Client: This site on a Bacillales integrase is rich in arginine, lysine and serine, much of it in loops. How does a minibinder grip such a charged, polar surface when water competes for every hydrogen bond?

The target is: METNAVINQFIAEGLVGKAPNTIKSYRLSLEQFADYLDGSGANLTTFARSDVQFYIQRLETVEKRSASGVNRELAAIRSYCRWSGNDAAVADIRVTKPAKLTSKAPEWIDKSTRNRIIRETDRKRNKRDHAIIMTLLGCGLRVSELVALDRDDIDVSERKGMLHVRHAKGNKERYVPIPADTRRAITQYLDQRADAIPALFLSSLGKRVSVRAVQAMLSEYNVHPHQLRHSYVKALVDKGVDMATIMSLTGHSSADMVAWYSTPSEEEKAQAVANIFD

The starting binder is: MSEEVRRRFFELLDDEDLSDEEFMRRLYELFRRNPEGQEELFEFFLEYPRIFLGIDEDDFDDEGYEEFYRRMRELFGDEFDRFREEERRRQQ

Consultant: It has to balance polar pairing with close packing. All structures and binding effects here are computed, and none is measured. Each mutant is built on and compared with the reference, the best design so far.

Client: Would the starting binder bind better or worse after R6I and D17G?

Consultant: Far worse, by prediction. In the reference, R6 rests against target N71, while loop residue D17 hydrogen-bonds to target S203 and S204 and touches L205. The mutant has no reliable placement, and the two edits' effects cannot be separated.

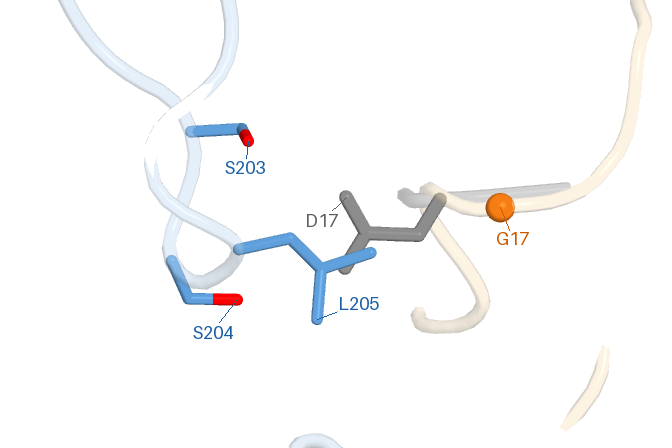
Binder edit D17G, with the old side chain gray, the new residue orange, and target S203, S204 and L205 blue. Here and below, any dashes link polar atoms that lie close in one sampled model; the description keeps to bonds found in a majority of the models.

Client: True or false: E57P would cost some binding.

Consultant: True, a large loss is predicted. Loop residue E57 lies against target P225 and H226, and with proline no convincing complex emerges. Proline restricts the backbone and removes its amide hydrogen, which this loop may not tolerate.

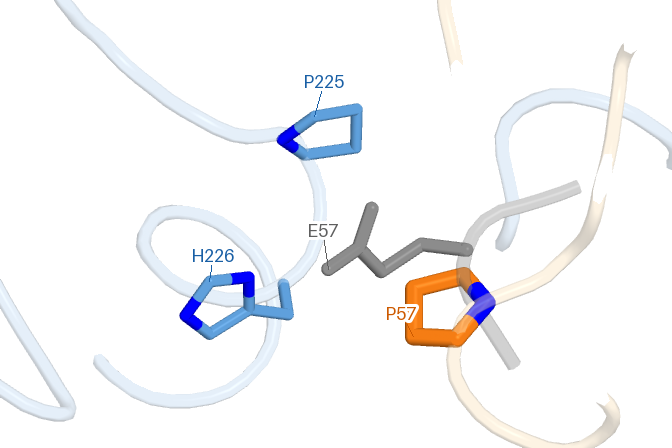
Binder edit E57P, overlaid on the reference pose beside target P225 and H226.

Client: Is the D17I mutant predicted to strengthen or weaken binding?

Consultant: Neither; predicted binding stays about the same, and the reference stands. The binder shifts, and I17 meets target K207 in place of the aspartate's bonds to S203 and S204. Those bonds look dispensable, so the earlier loss may reflect glycine's flexibility or R6I.

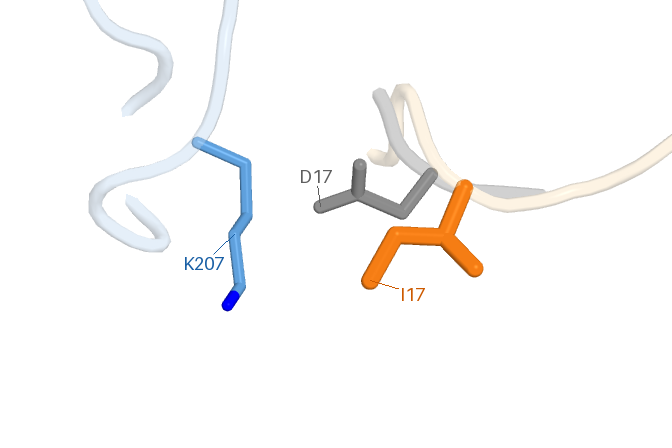
Binder edit D17I in the mutant's pose, beside target K207.

Client: Is binding lower or higher after G54R?

Consultant: Much lower, in the prediction. Loop residue G54 only grazes target V211, R212 and Q215, and the mutant cannot be placed with confidence. Arginine plausibly crowds this spot and brings positive charge too near target R212.

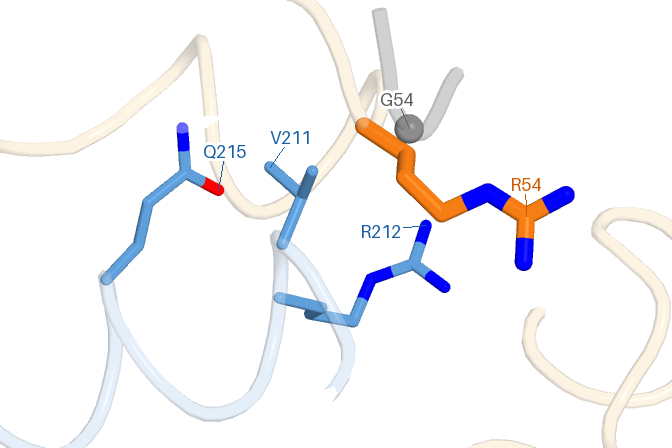
Binder edit G54R near target V211, R212 and Q215.

Client: Would it bind better or worse after L13P and E57I?

Consultant: Far worse is the expectation, with no dependable pose. L13, in the first helix, lightly touches target R72 and A216. Proline could break that helix, while branched isoleucine could fit poorly by target P225 and H226. Either or both may be responsible.

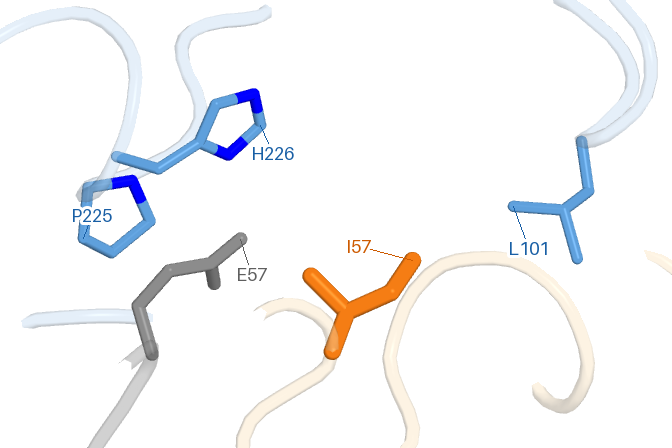
Binder edit E57I, overlaid on the reference pose near target L101, P225 and H226.

Client: True or false: F44A would weaken binding.

Consultant: True, predicted binding falls sharply. F44, in the third helix, only brushes target S68 and S219, so its contacts hardly explain why the mutant lacks a clear pose. The ring may support the binder's own fold.

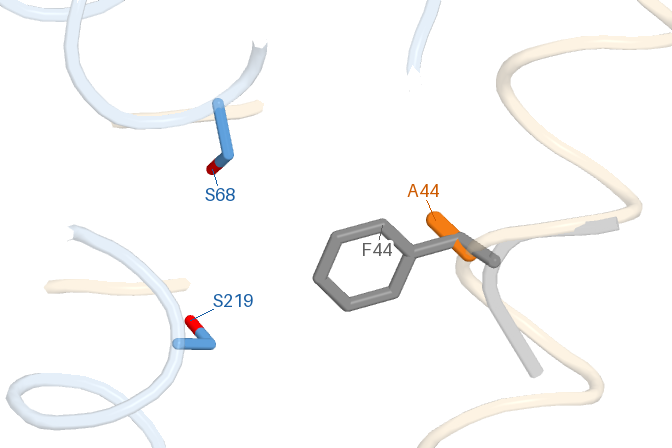
Binder edit F44A, overlaid on the reference pose near target S68 and S219.

Client: Is E16H with I51Q predicted to strengthen or weaken binding?

Consultant: Predicted to weaken it greatly. Loop residue E16 forms a salt bridge with target R128 and bonds to the backbone of S204. I51, in the fourth helix, sits against target Q215 and A216. No trustworthy pose remains; lost nonpolar packing might matter, but neither edit is isolated.

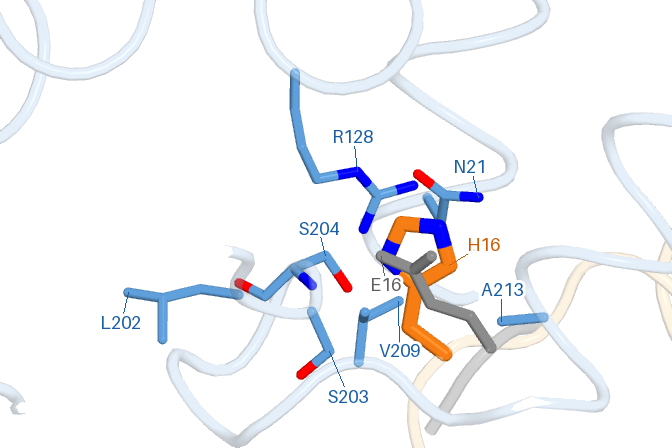
Binder edit E16H, overlaid on the reference pose near target R128, S203 and S204.

Client: Is binding lower or higher after E47F and D58E?

Consultant: Far lower, as modelled. E47, in the third helix, hydrogen-bonds to target H224, and loop residue D58 pairs with target R142 and R229. Phenylalanine cannot make that hydrogen bond, and glutamate pushes the charge farther out. Without a credible mutant pose, both remain possible causes.

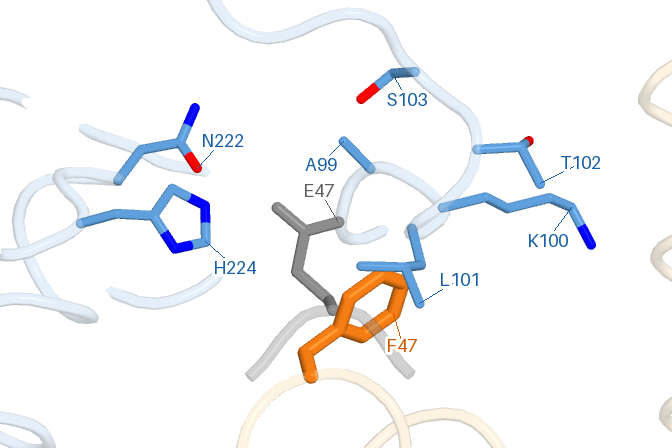
Binder edit E47F, overlaid on the reference pose near target L101 and H224.

Client: Would it bind better or worse after E16P?

Consultant: Far better, by prediction, and this becomes the reference. P16 gives up the salt bridge to target R128 but still rests on S203. The binder shifts: R6 and F10 leave target N71 and S68, and R7 escapes the like charge of target K18. Binder L13, D14 and D17 now engage target R212, S204 and K207, respectively. Proline may hold this loop in a useful shape, which histidine would not enforce.

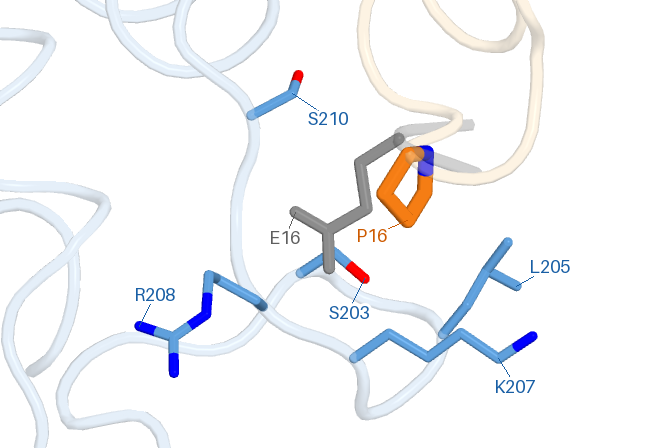
Binder edit E16P in the mutant's pose, near target S203, L205 and K207.

Client: True or false: F52L with Q91E would cost some binding.

Consultant: False; it gains predicted binding, and both edits join the reference. Binder position 52, in the fourth helix, keeps its backbone bond to target R212, while 91, in the last helix, has no stable contact before or after. Local contacts therefore leave the gain unexplained. As the pose moves, binder P49 and Y65 reach target L101, and binder D62 pairs with target K97.

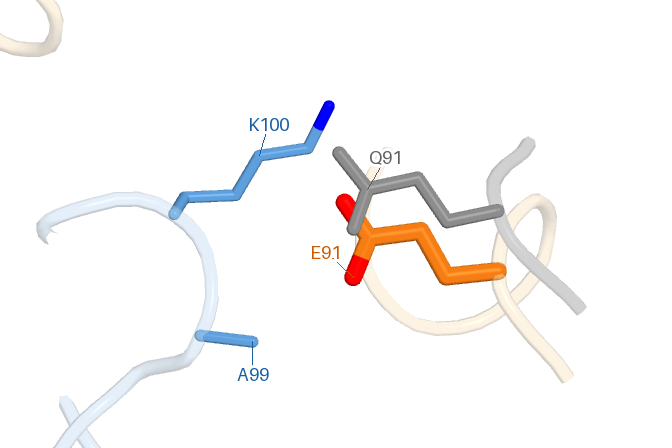
Binder edit Q91E in the mutant's pose, with target A99 and K100.

Client: Is Y48M with D56E predicted to strengthen or weaken binding?

Consultant: Predicted to weaken it severely. Both sit in loops: Y48 lies against target S219 and H224, and D56 hydrogen-bonds to target S144 and the backbone of V143. The mutant finds no settled placement. The flat ring, the shorter acid's reach, or both may be needed.

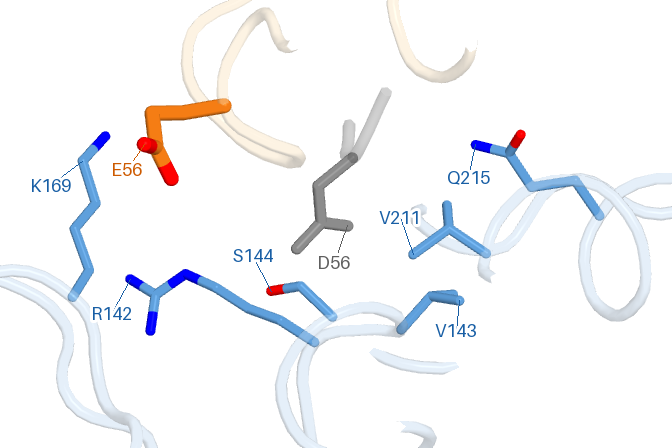
Binder edit D56E, overlaid on the reference pose near target R142, V143 and S144.

Client: Is binding lower or higher after R50Y?

Consultant: Much higher, as computed, making this the reference. R50, in the fourth helix, scarcely reaches target Q215. Tyrosine nestles against target Q215, H224 and P225 and hydrogen-bonds to H224. Its ring and hydroxyl seem to suit this partly polar patch, and shedding positive charge may help. In the shifted pose, binder E57 bonds to target Q215 and H226, though binder D62 loses its salt bridge.

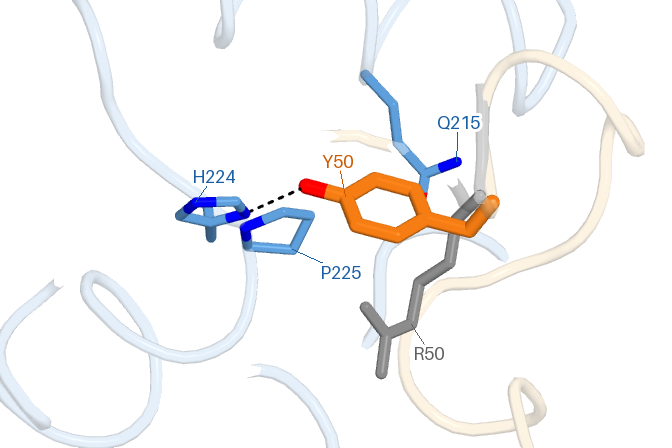
Binder edit R50Y in the mutant's pose, beside target Q215, H224 and P225.

Client: Would it bind better or worse after D81R?

Consultant: Neither, predicted binding is similar, so the edit is left out. The pose moves, but this position in the last helix has no lasting target contact with either residue, probably explaining why reversing its charge matters little.

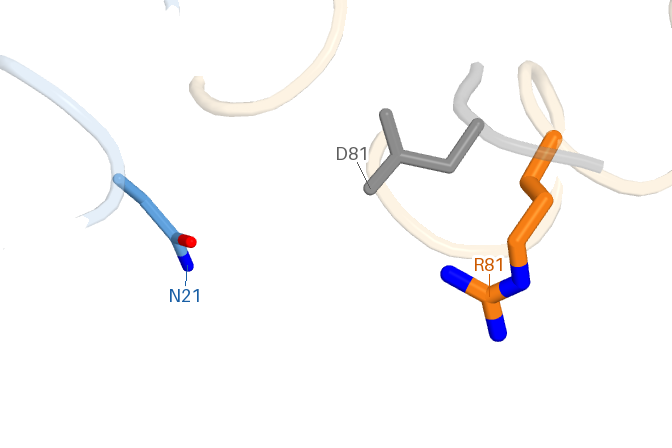
Binder edit D81R, with target N21.

Client: True or false: D20E would cost some binding.

Consultant: False; predicted binding is about unchanged, and the reference keeps D20. Either acid reaches target R212 from the second helix, suggesting that charge matters more than length here. Binder Y50 loses its packing against target H224, while binder Y65 gains target P98.

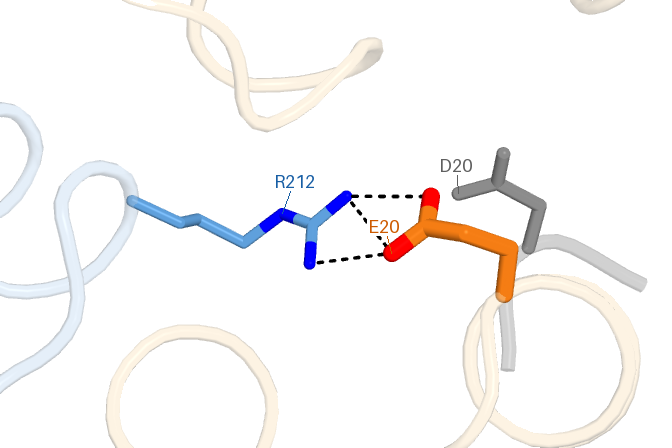
Binder edit D20E beside target R212.

Client: Is F44N with E47T predicted to strengthen or weaken binding?

Consultant: Predicted to weaken it, so neither edit is kept. In the reference, F44 leans on target S219 and E47 bonds to target H224. N44 makes no persistent contact, and T47 only skims target L101, T102 and H224. Either loss could contribute, although F44A already suggests that the ring matters.

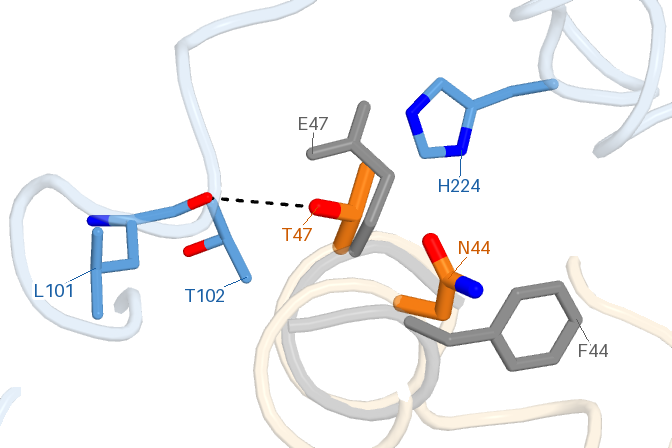
Binder edits F44N and E47T in the mutant's pose, with target L101, T102 and H224.

Client: Which design comes out best overall?

Consultant: The one carrying E16P, R50Y, F52L and Q91E, predicted to bind far better than the start, with a confidently modelled interface.

Its sequence is: MSEEVRRRFFELLDDPDLSDEEFMRRLYELFRRNPEGQEELFEFFLEYPYILLGIDEDDFDDEGYEEFYRRMRELFGDEFDRFREEERRREQ

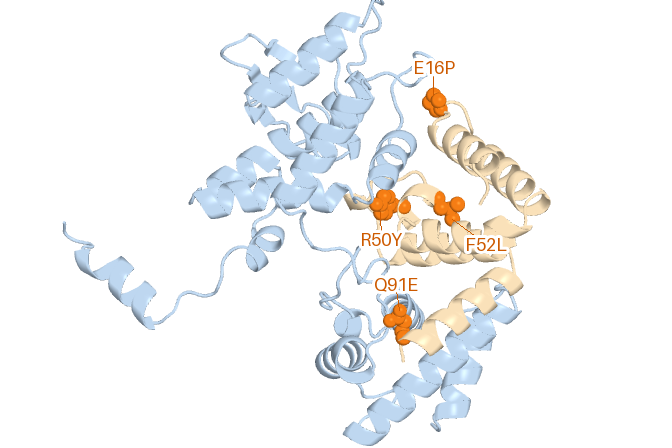
The whole final complex, with the target pale blue, the binder pale orange, and side chains that differ from the start as orange spheres.

Client: What does this target want from a binder?

Consultant: The predictions favor an aromatic patch flanked by acids. Binder F44, Y48 and especially Y50 cover the target surface around Q215, S219, H224 and P225. Binder E47, D56 and E57 supply hydrogen bonds to target H224, S144 and H226, and acids at binder 20 and 58 pair with target R212 and R142. The backbone at binder 51 and 52 also holds target R212, and proline suits binder 16.

They disfavor proline at binder 57, arginine in place of G54, and trimming F44 to alanine. Replacing binder E47, Y48, I51, D56 or D58 also looks risky, though that evidence comes only from paired edits.